# Mutations in a minibinder against a sigma-70 region 4 protein

The target is an RNA polymerase sigma-70 region 4 domain-containing protein from Acidimicrobiia.

Target sequence: MTAIDDPTARLVQALSDLEAAAQANVQRTRELQRRARALSRSLQAGKNIVDLVTSEEPPRMVELVTSNMAALETTGAEFRAAEALALRAEGLTIEAIADLFGVTRQRISALLKQKAAEPS

Starting binder: SAEEIVAILERLIDRFESLADELERAERSGDKELIERLEDQLASTLKNIRQIIKDNAAELGSTVEGLIILVRALSLYDKYASIFARHWWRIF

The predicted pose of the binder on its target:
Amino acid sequence: MTAIDDPTARLVQALSDLEAAAQANVQRTRELQRRARALSRSLQAGKNIVDLVTSEEPPRMVELVTSNMAALETTGAEFRAAEALALRAEGLTIEAIADLFGVTRQRISALLKQKAAEPS
Amino acid sequence: SAEEIVAILERLIDRFESLADELERAERSGDKELIERLEDQLASTLKNIRQIIKDNAAELGSTVEGLIILVRALSLYDKYASIFARHWWRIF
């Protein structure tokens, strides 16, 4: 049995991934802010927007935004599923878990099915 | 068009801000049913914003108005960080 099969270890790993995603998001947000300020100064100095946009080095500003959004969505989904699995392993019913988090029983059931597909 | 996409995003971001402010008020009143409805609407609105940005990323990234709305969209995560932290189970 690997640590991944242990619900507590899986939840700890999901929390670690969420923390790393949050830290990466902070860095991408700061980079976006730096680029937005530089772009604003260039435009105020009369530089051409088409030239500034077409010379943008990767990752582009739009990619910084979309990466931030995707990172939180992905790691958040993993955390919710891992949390539900851990509570189920502790003996809580699907109804009790749903009540605890203020969501439908159907949502908890779907999360458990998604993560319980790996029994061995 | 870029202008049309930006207009749609402006309305959705305005809606997100309004819903978030309303959710904070609902939390102070303790109205659990209203909180649940607002959480769902907030989550749906954010999902729509994300999808529109994803589907139109190249066009948004090529105009001043597009870049401004992208920065504004990302600023929601910072401006409403406490909302995301308290309601994240239902938002994400």
């Amino acid at each position: 049995m690997t640590a991944i099969d242990d619900p507590t270890a899986r939840l700890v790993q999901a929390l670690s991934d969420l923390e790393a995603a949050a830290q990466a998001n902070v860095q991408r947000t700061r980079e976006l802010q730096r680029r937005a300020r530089a772009l604003s100064r260039s435009l105020q100095a009369g530089k051409n927007i088409v030239d500034l946009v077409t010379s943008e080095e990767p990752p582009r500003m739009v990619e910084l935004v979309t990466s931030n959004m995707a990172a939180l969505e992905t790691t958040g989904a993993e955390f919710r599923a891992a949390e539900a699995l851990a509570l189920r392993a502790e003996g809580l019913t699907i109804e009790a878990i749903a009540d605890l988090f203020g969501v439908t029983r159907q949502r908890i059931s779907a999360l458990l099915k998604q993560k319980a597909a790996e029994p061995s | 068009s870029a202008e049309e996409i930006v207009a749609i995003l402006e309305r959705l971001i305005d809606r997100f801000e309004s819903l978030a402010d309303e959710l904070e008020r609902a939390e102070r009143s303790g109205d659990k049913e209203l909180i649940e409805r607002l959480e769902d609407q907030l989550a749906s609105t954010l999902k729509n914003i994300r999808q529109i940005i994803k589907d139109n990323a190249a066009e948004l990234g090529s105009t001043v108005e597009g870049l401004i709305i992208l920065v504004r969209a990302l600023s929601l995560y910072d401006k409403y960080a406490s909302i995301f932290a308290r309601h994240w189970w239902r938002i994400f």

All structures and binding effects here are computed predictions, not measurements.

## L74A

L74 lies in helix 4 of the starting binder, our first reference, which has no reliable bound position. Is predicted binding lower or higher after L74A?

Result: Higher, and this mutant becomes the reference. A74 grazes target L32 and V65. A small side chain probably lets the helices approach each other.

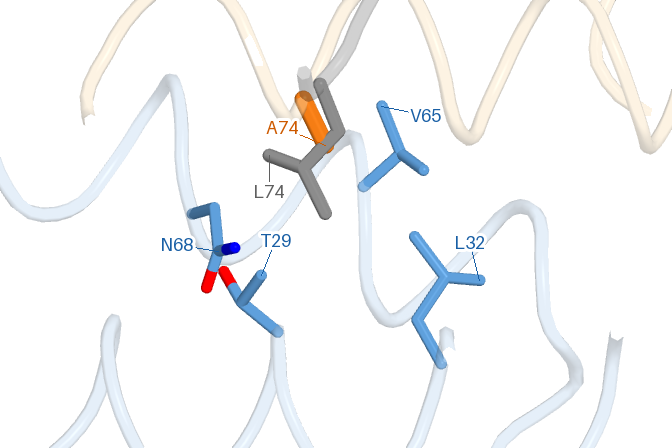
L74A (old side chain gray, new orange) with target T29, L32, V65 and N68 (blue). In every panel, a dashed line is a polar contact in that particular model; the description keeps to bonds found in a majority of the models.

## V6A

Binder V6, in helix 1, makes no consistent target contact. In the model, does V6A tighten or loosen the complex?

Result: Neither, so the reference stays. A6 also lacks lasting contacts, which probably explains the indifference.

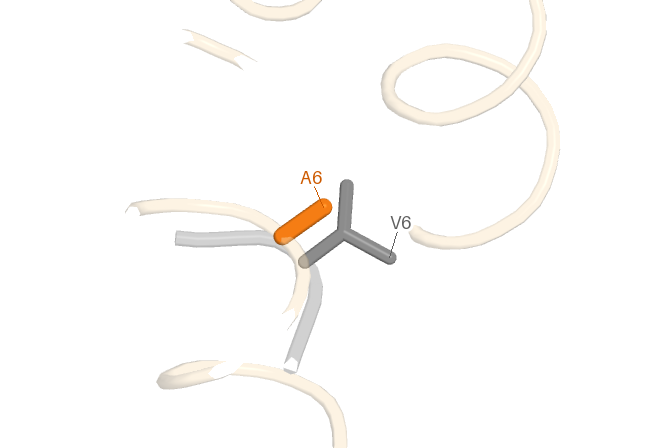
V6A, with no target residue near enough to draw.

## E36R/I52L/D78Q

Binder E36 and I52 (helix 2) have no regular target partner, while D78 (helix 4) brushes target T29. Predicted gain, loss or no change from E36R/I52L/D78Q?

Result: Gain, and all three are kept. R36 grazes target G102, Q78 still brushes T29, and L52 remains unengaged. Binder W88 now meets target L72, while binder Y77 leaves target M69. No single mutation can be credited.

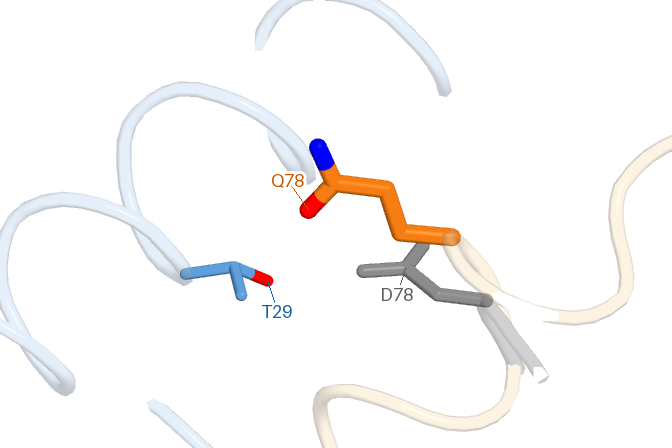
D78Q with target T29.

## R50E/L67Q

Binder R50 (helix 2) lies against target M69 and salt-bridges target E73; L67 (helix 4) rests on target M61. Is R50E/L67Q favourable or unfavourable for predicted binding?

Result: Favourable, and both carry forward. E50 keeps M69 but loses the bridge. Q67 keeps M61 and hydrogen-bonds to target E56, whose carboxylate plausibly suits an amide. Binder I68 gains target L39, while binder W88 and F92 leave target L72.

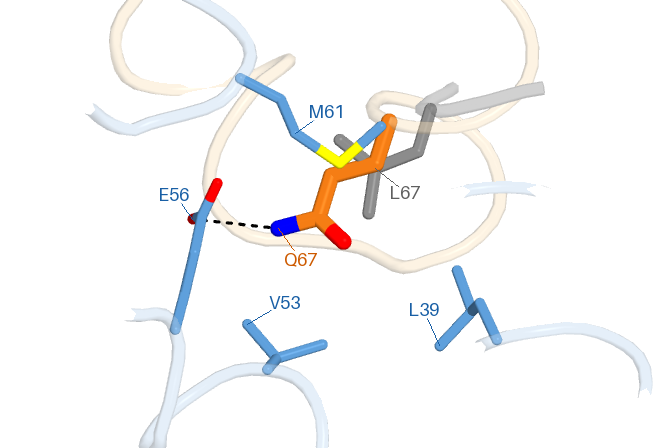
L67Q with target L39, V53, E56 and M61.

## G61N

Binder G61 (helix 3) skims target V53, E56 and V62. Does G61N make this a weaker binder in the model?

Result: Not weaker, just about equivalent, so the reference stands. N61 hydrogen-bonds to target E56 and the V62 backbone, and rests against target R60 and V62. Binder I68 loses target L39, perhaps offsetting these gains.

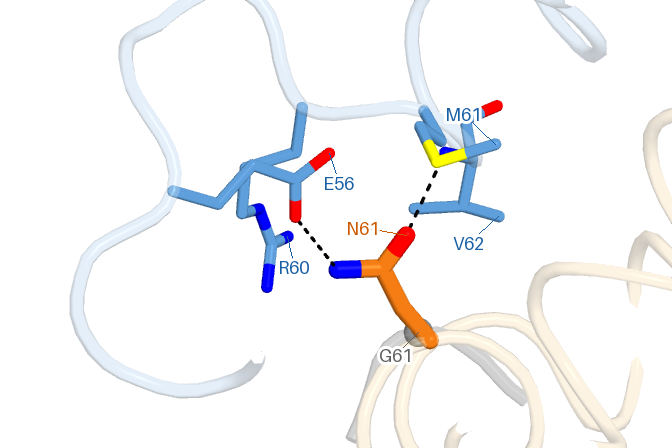
G61N with target E56, R60, M61 and V62.

## V71A

Binder V71 (helix 4) presses against target L32, Q33 and A36. Going by predicted binding, would I regret ordering V71A?

Result: No, it improves predicted binding and joins the reference. A71 retains only L32, while binder Q67 reaches target L39. As at position 74, less bulk may seat the helix better.

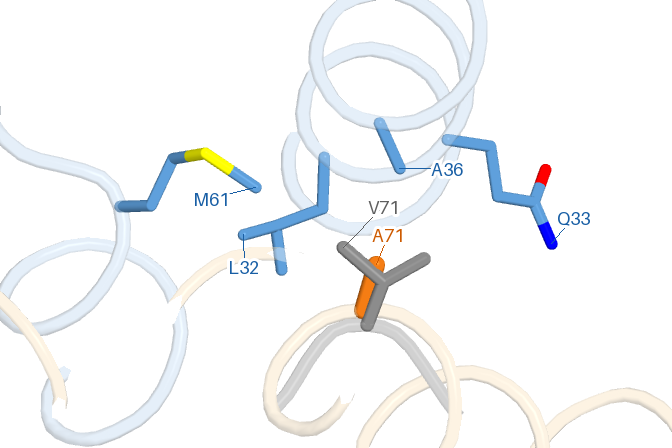
V71A with target L32, Q33, A36 and M61.

## S62W/L70A/R90Y

Binder S62 (helix 3) grazes target V53. In helix 4, L70 covers target V62 and V65, and R90 touches target G102 and hydrogen-bonds to its backbone. Is predicted binding lower or higher after S62W/L70A/R90Y?

Result: Much lower, and none is kept. W62 meets target R60, A70 retains only V62, and Y90 trades G102 for target V103. Binder S75 also loses its hydrogen bond to target Q33. Lost leucine packing and hydrogen bonds may both contribute.

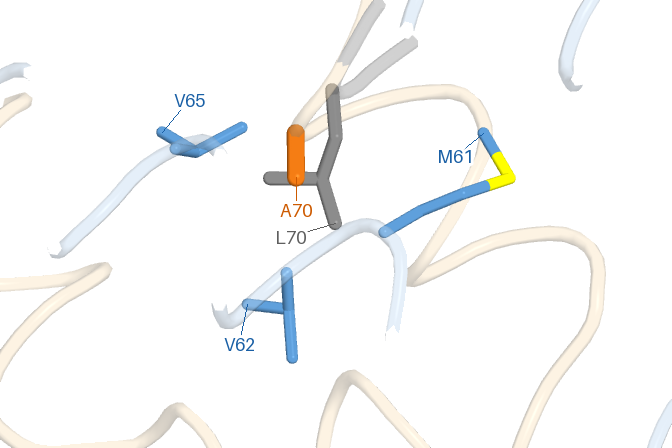
L70A with target M61, V62 and V65.

## G61N with A71 present

In the current reference, the binder's G61 backbone hydrogen-bonds to target R60. Does G61N tighten or loosen this modelled complex?

Result: It loosens it, so glycine stays. N61 again bonds to target E56 and the V62 backbone, but the R60 bond disappears. The previously neutral mutation may now have more to disrupt.

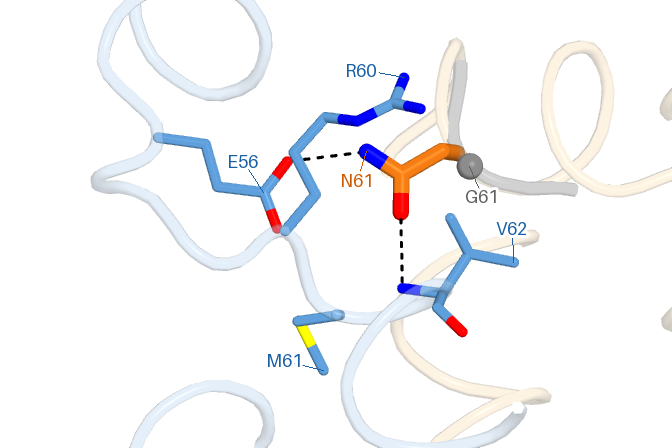
G61N with target E56, R60, M61 and V62.

## I53V/L70Q

Binder I53 (helix 2) sits on target V65 and M69, and L70 on target V62 and V65. Predicted gain, loss or no change from I53V/L70Q?

Result: A large loss, leaving the reference unchanged. The mutant cannot be placed reliably on the target. Shortening one side chain and making another polar probably undermines a shared hydrophobic patch.

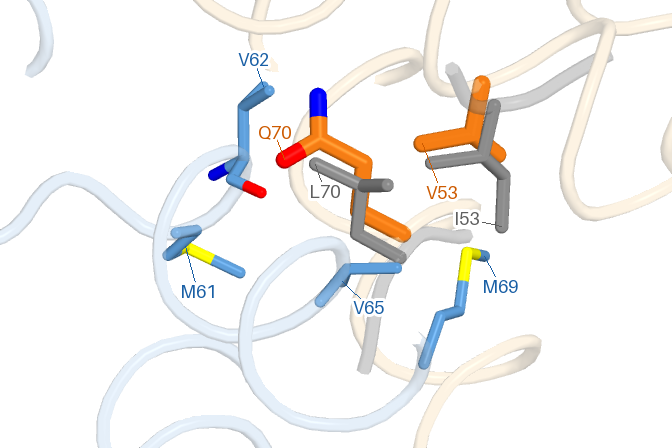
I53V/L70Q with target M61, V62, V65 and M69.

## E50K

Binder E50 rests on target M69. Is E50K favourable or unfavourable for predicted binding?

Result: Strongly unfavourable, so E50 stays. K50 keeps M69 and salt-bridges target E73, while binder F92 loses a backbone hydrogen bond to target R107. The local contacts do not explain the loss, though repulsion from the binder's nearby K54 is conceivable.

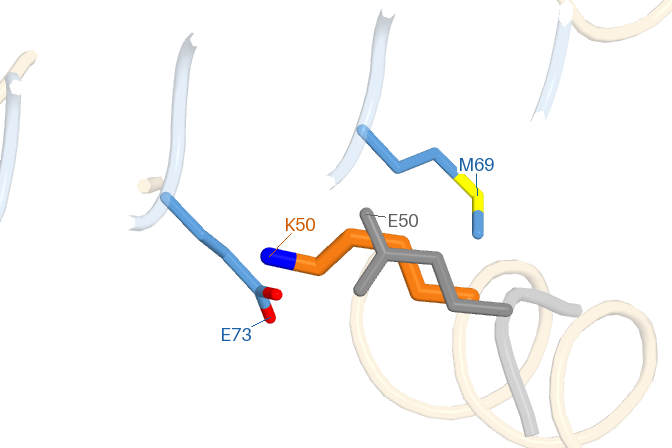
E50K with target M69 and E73.

## A57P/Q78D/W89F

Binder A57 (helix 3) skims target V62. Q78 touches target T29 and hydrogen-bonds to target Q33. W89 (helix 4) nestles among target R80, E83, F101, V103, I108 and L111, with a hydrogen bond to E83 and a backbone one to target R107. Does A57P/Q78D/W89F make a weaker predicted binder?

Result: Yes, far weaker, and it is set aside. P57 still skims V62, D78 loses both partners, and F89 loses E83 but keeps the rest. Phenylalanine lacks tryptophan's ring NH, and aspartate lacks glutamine's amide, so missing hydrogen bonds are plausible causes.

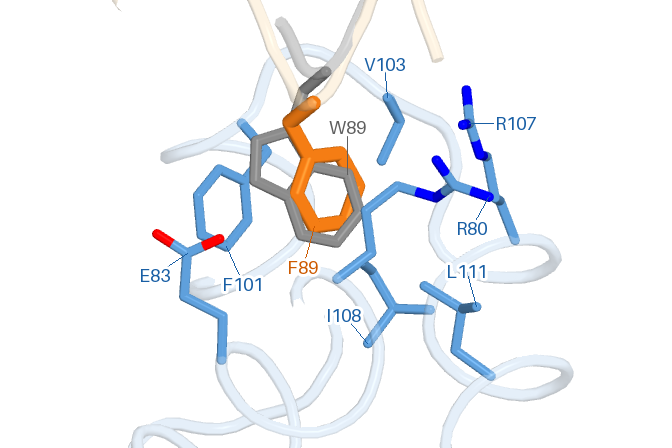
W89F with target R80, E83, F101, V103, R107, I108 and L111.

## I53R/F92Q

Binder I53 contacts target V65 and M69. F92, in the terminal loop, lies on target L72 and makes a backbone hydrogen bond to target R107. Would I regret ordering I53R/F92Q?

Result: Probably; predicted binding gets far worse, and the reference stays. No dependable complex emerges, perhaps because both mutations put polar groups against hydrophobic surface.

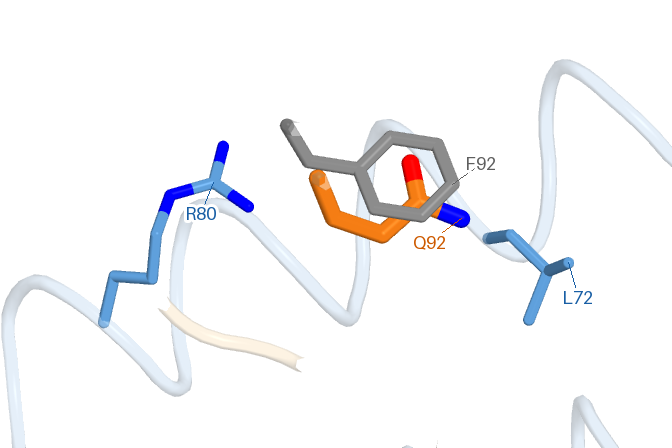
F92Q with target L72 and R80.

## Y77R

Binder Y77 (helix 4) leans on target L72. Is predicted binding lower or higher after Y77R?

Result: Much lower, so tyrosine remains. The model finds no convincing bound arrangement. A charged, flexible arginine likely substitutes poorly for an aromatic ring against leucine.

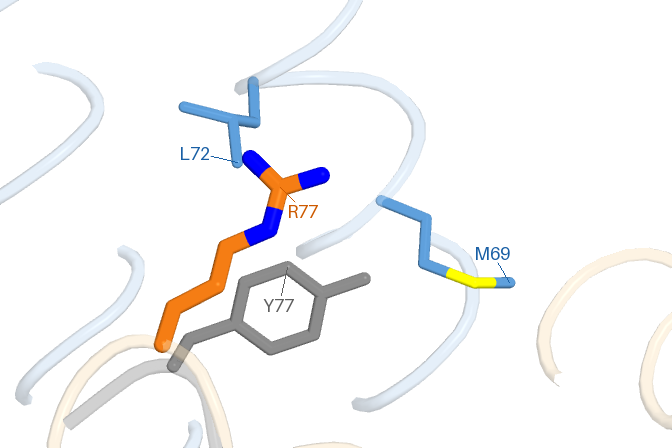
Y77R overlaid on the reference pose, with target M69 and L72.

## A71V/A74K/W89F

Binder A71 contacts target L32, and A74 grazes target T29, L32, V65 and N68. W89 fills its pocket beside target E83. Does A71V/A74K/W89F tighten or loosen the modelled complex?

Result: It loosens it greatly and is dropped. The binder's placement becomes uncertain. Crowding at 71 and 74 would fit the earlier alanine results, although W89F may contribute too.

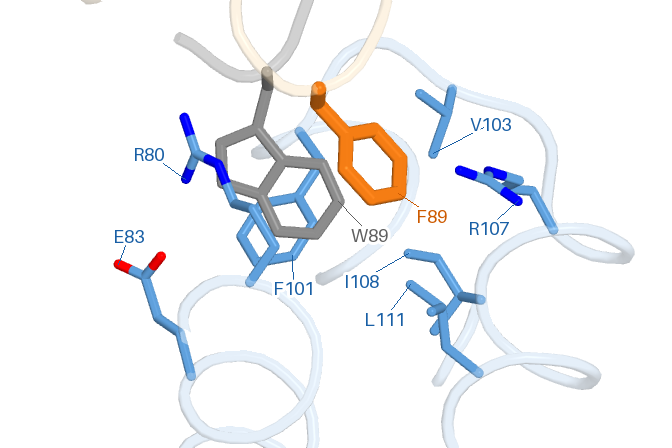
W89F with target R80, E83, F101, V103, R107, I108 and L111.

## Q67E/R90N

Binder Q67 touches target L39 and M61 and hydrogen-bonds to target E56. R90 lies against target G102, bonding to its backbone. Predicted gain, loss or no change from Q67E/R90N?

Result: Loss, and neither is kept. E67 retains M61 but puts negative charge beside E56, probably causing repulsion. The shorter N90 preserves the hydrogen bond without the packing, which may also matter.

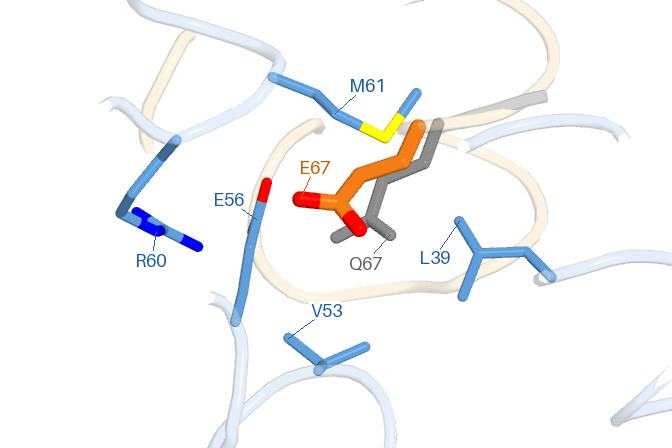
Q67E with target L39, V53, E56, R60 and M61.

## A57P/I68L

Binder A57 brushes target V62, and I68 (helix 4) only just reaches target A36, L39 and S40. Is A57P/I68L favourable or unfavourable for predicted binding?

Result: Favourable, giving a new reference. P57 settles against V62, and L68 against A36 and L39. Snugger hydrophobic packing at either or both sites probably helps.

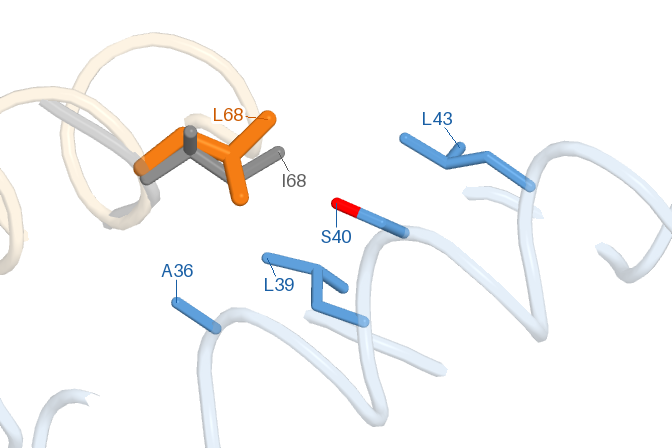
I68L with target A36, L39, S40 and L43.

## What this target wants

The best design carries E36R/R50E/I52L/A57P/L67Q/I68L/V71A/L74A/D78Q. It is predicted to bind far better than the start, with a confidently modelled interface.

Final binder: SAEEIVAILERLIDRFESLADELERAERSGDKELIRRLEDQLASTLKNIEQLIKDNPAELGSTVEGQLILARAASLYQKYASIFARHWWRIF

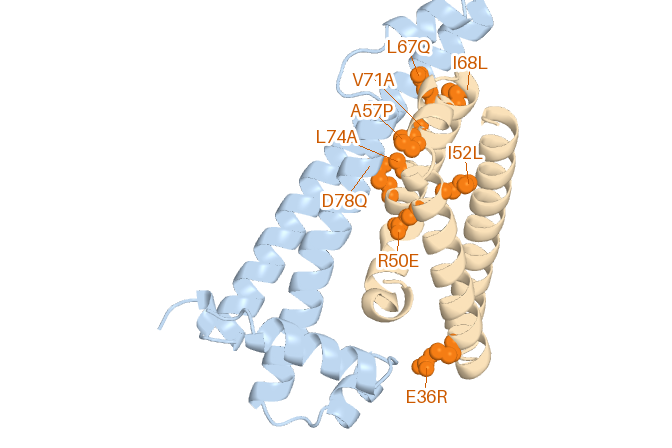
The final complex, with the target pale blue, the binder pale orange and mutated side chains as orange spheres.

The predictions favor a hydrophobic centre: binder I53 and L70 over target V62, V65 and M69, and aromatic Y77 on target L72, with binder P57 and L68 extending the packing. Positions 71 and 74, facing target L32, do better as small alanines. Tryptophan appears to suit position 89, pairing hydrophobic bulk with a hydrogen bond to target E83. Neutral polar Q67 and S75 bond to target E56 and Q33, and binder R90 reaches the target G102 backbone. Several of these preferences are inferred from contacts or combined mutations.

The predictions argue against polar groups in the hydrophobic centre, bulk at 71 or 74, negative charge beside target E56, and lysine at binder position 50. An added salt bridge or hydrogen bond does not by itself ensure better predicted binding.